# Mutations in a minibinder against UPF0102 protein SAMN05421771_0962

The target is UPF0102 protein SAMN05421771_0962: MIPWPVQEWGIRRLDALAARFGRPTGLPAHLETGLRGEREAFFYLRRVGDTVVARRWTSAKVRGDVDLIAWSGQTLCFVEVKARTARDPFTAESAVDRSKREQLRRLVNVYLKAFEEPARDRIEVRFDVLSVYLLPGGPEFERLEGAFGWYERSNRS

The starting minibinder is: PVLPLPMITYKIYQAVSGYEQMIKEGSDPKNIEENKKHLEELYKVKGKEFDELEKSLKEFLKKPDISKKQRKYYQRIYDALMEIMEGAQ

This is the structural model for those sequences.
Amino acid sequence: MIPWPVQEWGIRRLDALAARFGRPTGLPAHLETGLRGEREAFFYLRRVGDTVVARRWTSAKVRGDVDLIAWSGQTLCFVEVKARTARDPFTAESAVDRSKREQLRRLVNVYLKAFEEPARDRIEVRFDVLSVYLLPGGPEFERLEGAFGWYERSNRS
Amino acid sequence: PVLPLPMITYKIYQAVSGYEQMIKEGSDPKNIEENKKHLEELYKVKGKEFDELEKSLKEFLKKPDISKKQRKYYQRIYDALMEIMEGAQ
């Protein structure tokens, strides 16, 4: 088995070569940024010790997907990835709009229904936002743990 | 009856159950394959937990008092787990 750091190094070399020689897929730059960001987020979560259990998880019952699902200790985290190519105080915002929050809650409810009912009640769930800054010196990360909850809250609290 | 799992094995059960749900619902084949490959890699890192889950599911499915619904559900999870473990070889 190839050690984890060597696997990550090899993947990063392939990404660097793709960037140097262009994008053979023909995808628009913003989509490639999103895909790179999700890949970097995945490696970040592994590096900090999370157990990633799903990537781009979908259900036929609800539109959309969950970028990453991971256990952080005993907390099951549903992680929304936000990829950026620059650090800008205005783009460092990790807010998730109401429509997306509602979509994620519906997706997570469907995901949790796959378990037997008693086990479902014992799971601590958290919604995180992971900002990935794809900078020339390498990726940087900001994780907002518990960016939102199951219910909408007053902005004045 | 309930499938008794310690928390570290429960995480693997939850991962396989979510993957099996994608298959059952007929989700996008590219997403299913991506998650299958991810779980195969996770098996290489957490092999002991996968082996413990396999054993627990196998013993649970032998119980005479589980309902037909429980047997069908856990059999699907067991089959998905075996697919992942076999694919990782």

All structures and binding effects here are model predictions, and experiments might show something different.

1. What happens when the binder takes Y74->M in helix 4? Predicted affinity decreases sharply. In the starting design, the tyrosine rests against the target's loop residue E116. With methionine, the complex cannot be modelled reliably, so there are no new contacts to compare. A broad, rigid ring may give support that a flexible chain cannot.

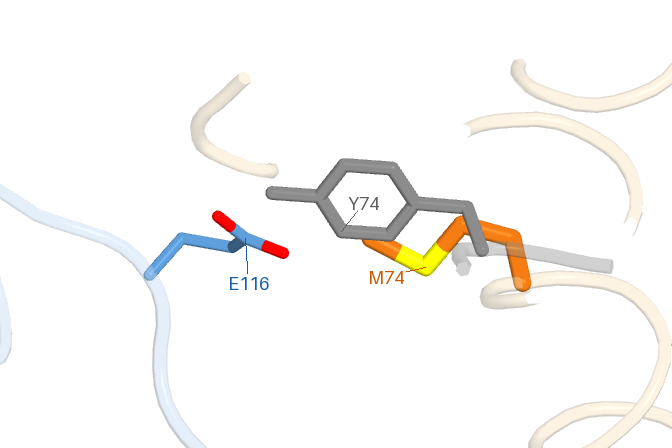
Y74->M near target E116, with the old side chain in gray, the new one in orange and target residues in blue. Here and below, any dashes link polar atoms that lie close in one sampled model; only those that persist from model to model count as bonds in the text.

2. How does E25->V, in helix 1, compare with the start? Predicted binding is weaker. The glutamate engages a target loop, forming hydrogen bonds to S59 and the backbone of A60 and a salt bridge with K61. Valine, short and nonpolar, can make none of these and simply touches A60. The hydrogen bond from binder Q14 to target Y111 also disappears, so the cost may extend beyond this loop.

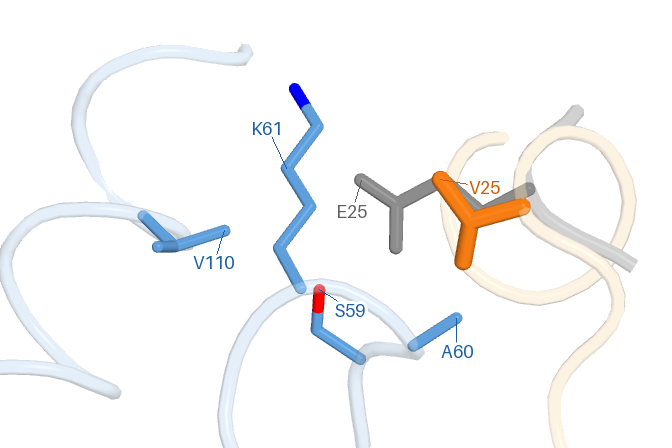
E25->V with target S59, A60, K61 and V110.

3. What about Y10->M, earlier in the same helix? Predicted affinity decreases. The tyrosine lies against target W71, A119 and I123, whereas methionine only grazes A119. In the starting design, a flat ring seems to cover this hydrophobic patch better than a slender chain does.

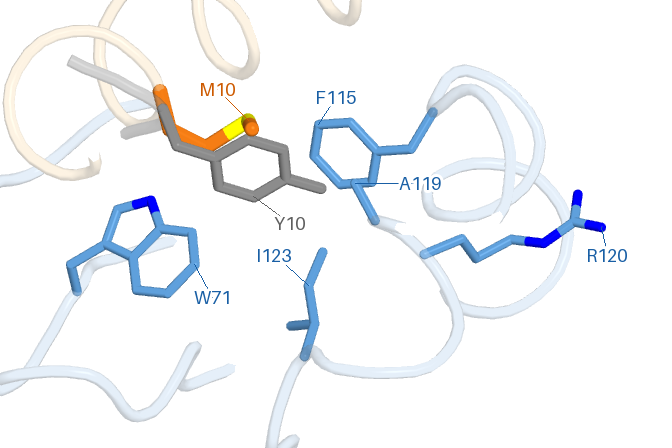
Y10->M among target W71, F115, A119 and I123.

4. Where does pairing Y10->G with Q21->Y, both in helix 1, take us? To weaker predicted binding. Glycine gives up the ring's contacts and generally destabilizes helices. At binder position 21, tyrosine keeps glutamine's contacts with target W57 and V110, adds A114, and hydrogen-bonds to K61 instead of the V110 backbone. Elsewhere, the binder's Q14, E25 and K46 each lose an interaction. Glycine is a plausible culprit, but this variant cannot separate the two mutations.

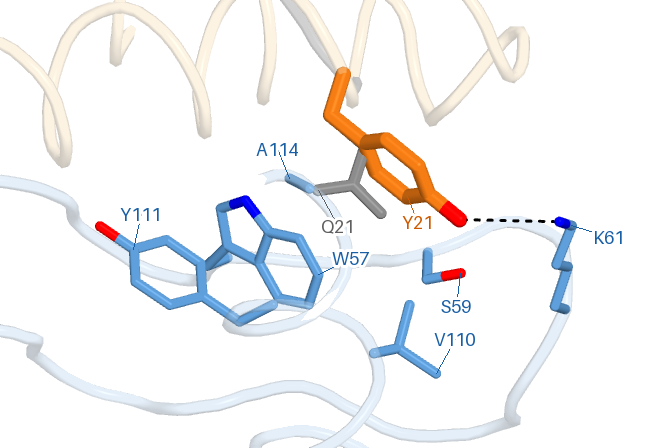
Q21->Y with target W57, K61, V110 and A114.

5. Turning to helix 2, what does H38->E do? Predicted binding is much weaker. The histidine sits against target F42, V52 and R55 and hydrogen-bonds to the V52 backbone. You might expect glutamate to pair with R55, but no dependable arrangement of the complex emerges. Perhaps a negative charge is poorly tolerated on this partly hydrophobic surface, or the ring's shape is needed.

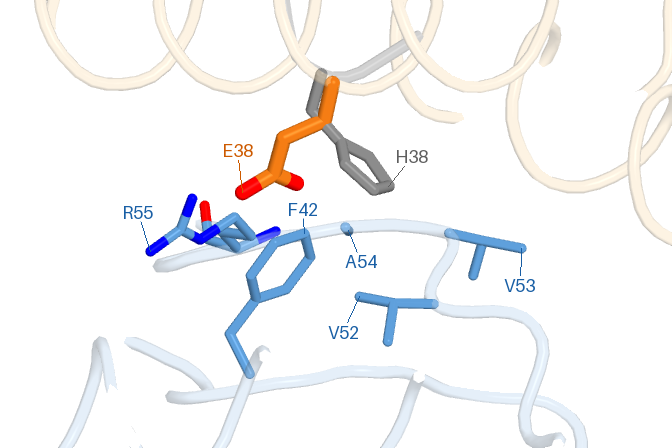
H38->E, laid onto the starting design's pose, beside target F42, V52 and R55.

6. Suppose helix 1 receives S17->V and Q21->F together: what follows? Predicted affinity increases, and this variant becomes the current lead. Valine keeps serine's contact with target F115 and adds A114. Phenylalanine gives up glutamine's hydrogen bond to the target's V110 backbone, but stays against W57 and V110 and also reaches A114. The wider nonpolar coverage apparently outweighs further losses: binder Q14's hydrogen bond to target Y111 and binder E25's salt bridge with target K61. Neither mutation can be credited alone.

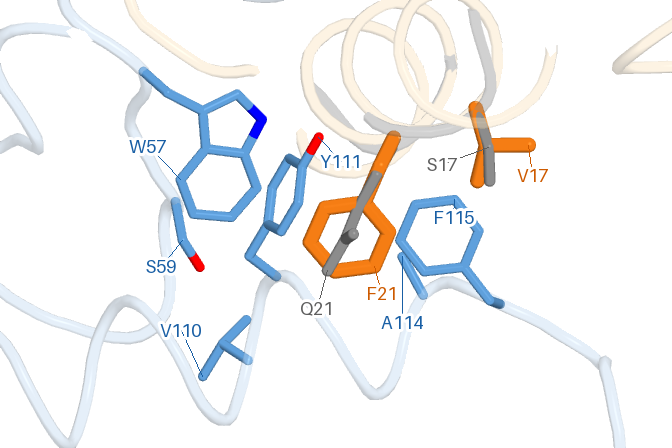
S17->V and Q21->F with target W57, V110, A114 and F115.

7. With those two mutations in place, how does Y10->M fare? Predicted affinity is essentially unchanged, and the current lead stays. Here the tyrosine touches target W71 and I123, while methionine makes no lasting contact. Meanwhile, binder E25 gains contact with target K61, and binder E41 hydrogen-bonds to target Q7, which may offset the loss. Compare variant 3: the effect of a mutation can depend on the sequence around it.

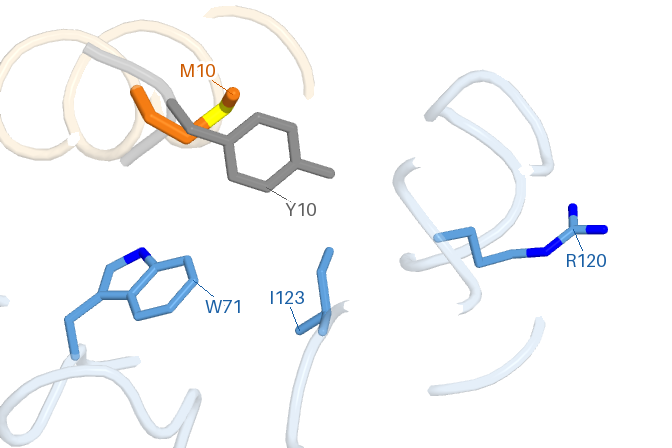
Y10->M beside target W71, R120 and I123.

8. What would you expect from K11->L in helix 1 together with H38->M in helix 2? Predicted affinity falls steeply. The lysine lies along target W71 and hydrogen-bonds to the G73 backbone, while the histidine bonds to the target's V52 backbone. Neither nonpolar replacement can supply such a bond from its side chain. That could explain the drop, but the variant's placement on the target is uncertain, and either mutation may be responsible.

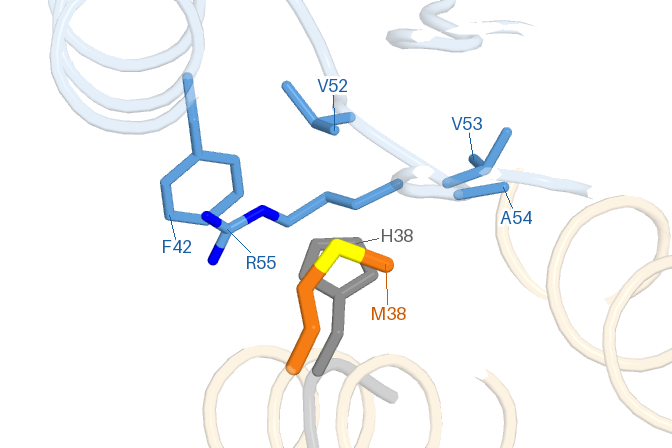
H38->M with target F42, V52, V53 and R55.

9. And M22->N, in helix 1? Predicted binding is far weaker. Methionine leans on the target's loop residue W57. Asparagine still touches that ring and even adds a hydrogen bond to it, while binder K46 loses contact with target T51. The contacts alone hardly explain so large a drop. Possibly the new bond fails to repay the cost of stripping water from an amide, where methionine offers a hydrophobic surface.

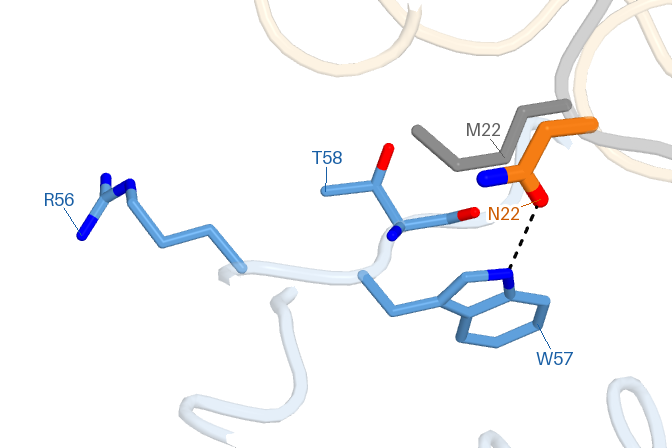
M22->N next to target R56, W57 and T58.

10. How does the current lead respond to Y10->F in helix 1 plus L42->Q in helix 2? Predicted affinity decreases. Phenylalanine meets target W71 and I123 just as tyrosine does. Leucine brushes target T51 and V52, and glutamine only V52. Binder E25 regains its salt bridge with target K61, while binder K46 parts from target T51. These modest shifts do not show which mutation is at fault.

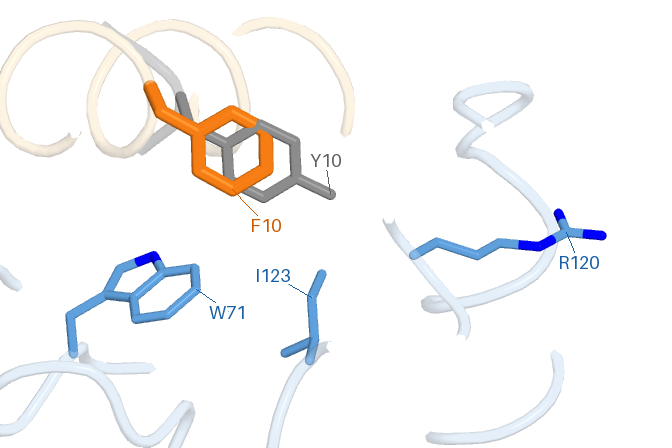
Y10->F beside target W71, R120 and I123.

11. What comes of A15->V, in the middle of helix 1? A large decrease in predicted affinity. Both side chains touch V53 on a target strand, but with valine, the binder's Y10, Y13 and Q14 lose contact with target I123, F115 and L76, respectively. The likely reading is that alanine fits a tight space, and the bulkier, branched valine nudges the helix out of position.

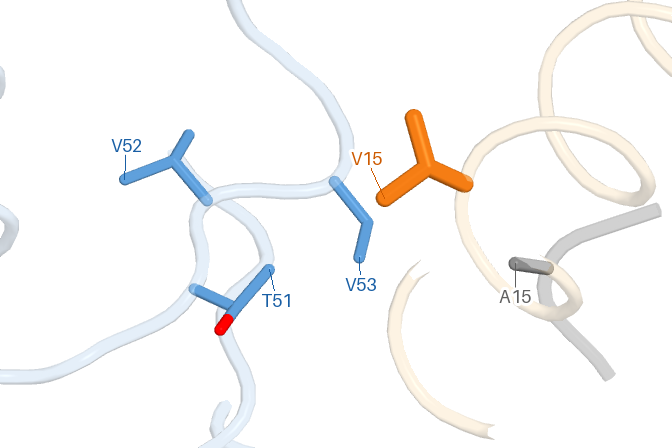
A15->V facing target T51, V52 and V53.

12. What does Y10->F do on its own? Predicted binding is much stronger, making this the current lead. Without its hydroxyl, the ring keeps target W71 and I123 and also reaches A119 and R122, suggesting that it settles better into this largely nonpolar patch. The backbone of binder L5 gains a hydrogen bond to target R122, and binder Q14 and E25 recover their polar links to target Y111 and K61. Variant 10 differs only by L42->Q, so that mutation accounts for its poorer showing.

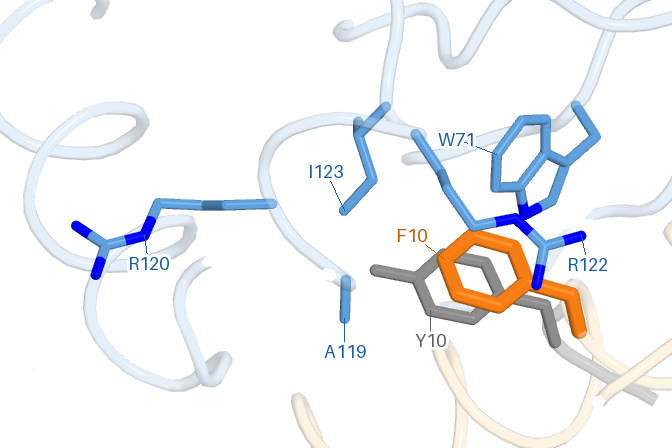
Y10->F among target W71, A119, R122 and I123.

13. What if we combine L5->A, in the binder's opening loop, with K44->R in helix 2? Predicted binding weakens. Arginine touches target M1 just as lysine does. With alanine, the backbone hydrogen bond to target R122 is gone, and binder F10 also loses contact with R122. Leucine may help position the loop even though the bond comes from its backbone, but neither mutation is tested alone.

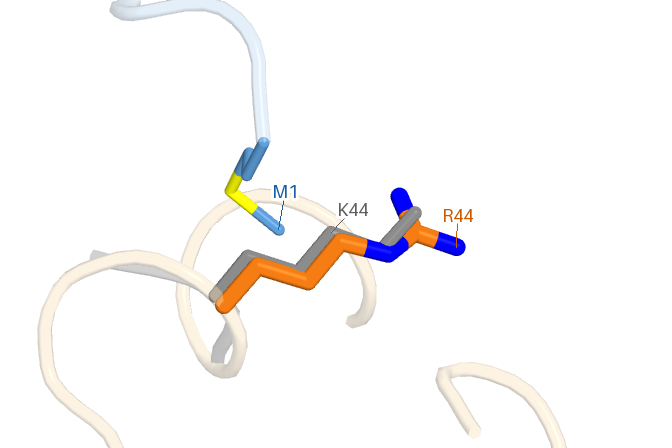
K44->R near target M1.

14. Back in helix 1, how does F10->L compare? Predicted affinity decreases. Leucine retains target W71 but no longer reaches A119, R122 or I123, and binder H38 loses a contact with target V53. Hydrophobicity alone therefore seems insufficient, since spanning this patch probably takes the length and flat face of the phenyl ring.

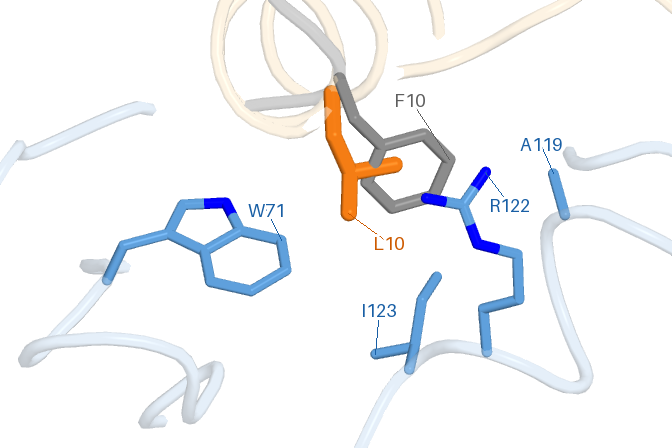
F10->L with target W71, A119, R122 and I123.

15. One turn along that helix, what is the effect of Q14->T? Predicted affinity increases, and the variant becomes the current lead. Threonine keeps the hydrogen bond to target W71, the contacts with W71 and F115, and the bond from its own backbone to target Y111. It drops glutamine's side-chain interactions with target Y111 and L76, and the binder's H38 and L42 each lose a contact too. These losses do not explain the gain, though a compact side chain may hold the W71 bond with less strain or less loss of flexibility.

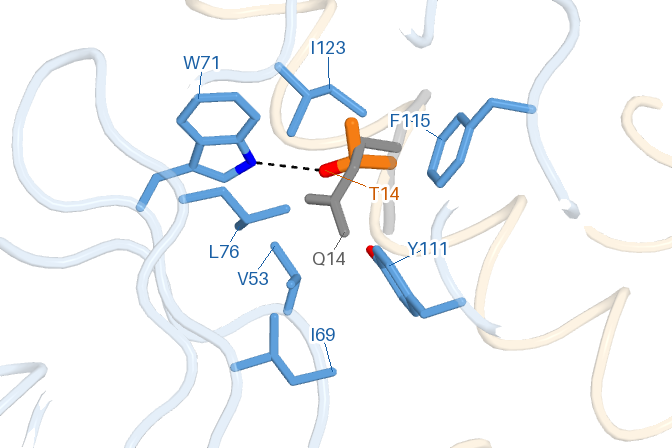
Q14->T among target W71, L76, Y111 and F115.

The best design overall carries Y10->F, Q14->T, S17->V and Q21->F, and its predicted binding is far stronger than that of the start: PVLPLPMITFKIYTAVVGYEFMIKEGSDPKNIEENKKHLEELYKVKGKEFDELEKSLKEFLKKPDISKKQRKYYQRIYDALMEIMEGAQ

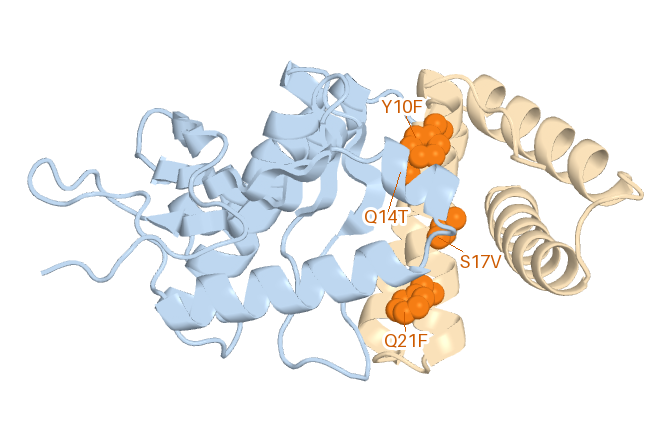
The whole final complex, with the target in pale blue, the binder in pale orange and the side chains that differ from the start as orange spheres.

So what does this target want from a binder? The predictions favor a largely nonpolar face on helix 1. Phenylalanine does best among the residues tried at binder position 10, spanning target W71, A119, R122 and I123. Binder V17 and F21, favored as a pair, cover target W57, V110, A114 and F115, and hydrophobic M22 on the binder also meets W57. Binder position 14 is best served by a compact hydrogen-bonding threonine, and position 15 by a small alanine.

Around that face, the predictions favor keeping the binder's H38 against the target's V52 backbone, its aromatic Y74 by target E116, and its polar E25 near the target loop around A60. They also prefer leucine to glutamine at binder position 42, despite its minimal contact with the target. The case for binder L5 and K11 is less certain, since each changes only alongside another mutation.

The binder changes to avoid, by these predictions, are extra bulk at 15, a short polar side chain at 22, and loss of the rings at 38 and 74 or of the phenyl ring at 10. Throughout, a good fit appears to matter more than simply adding hydrogen bonds.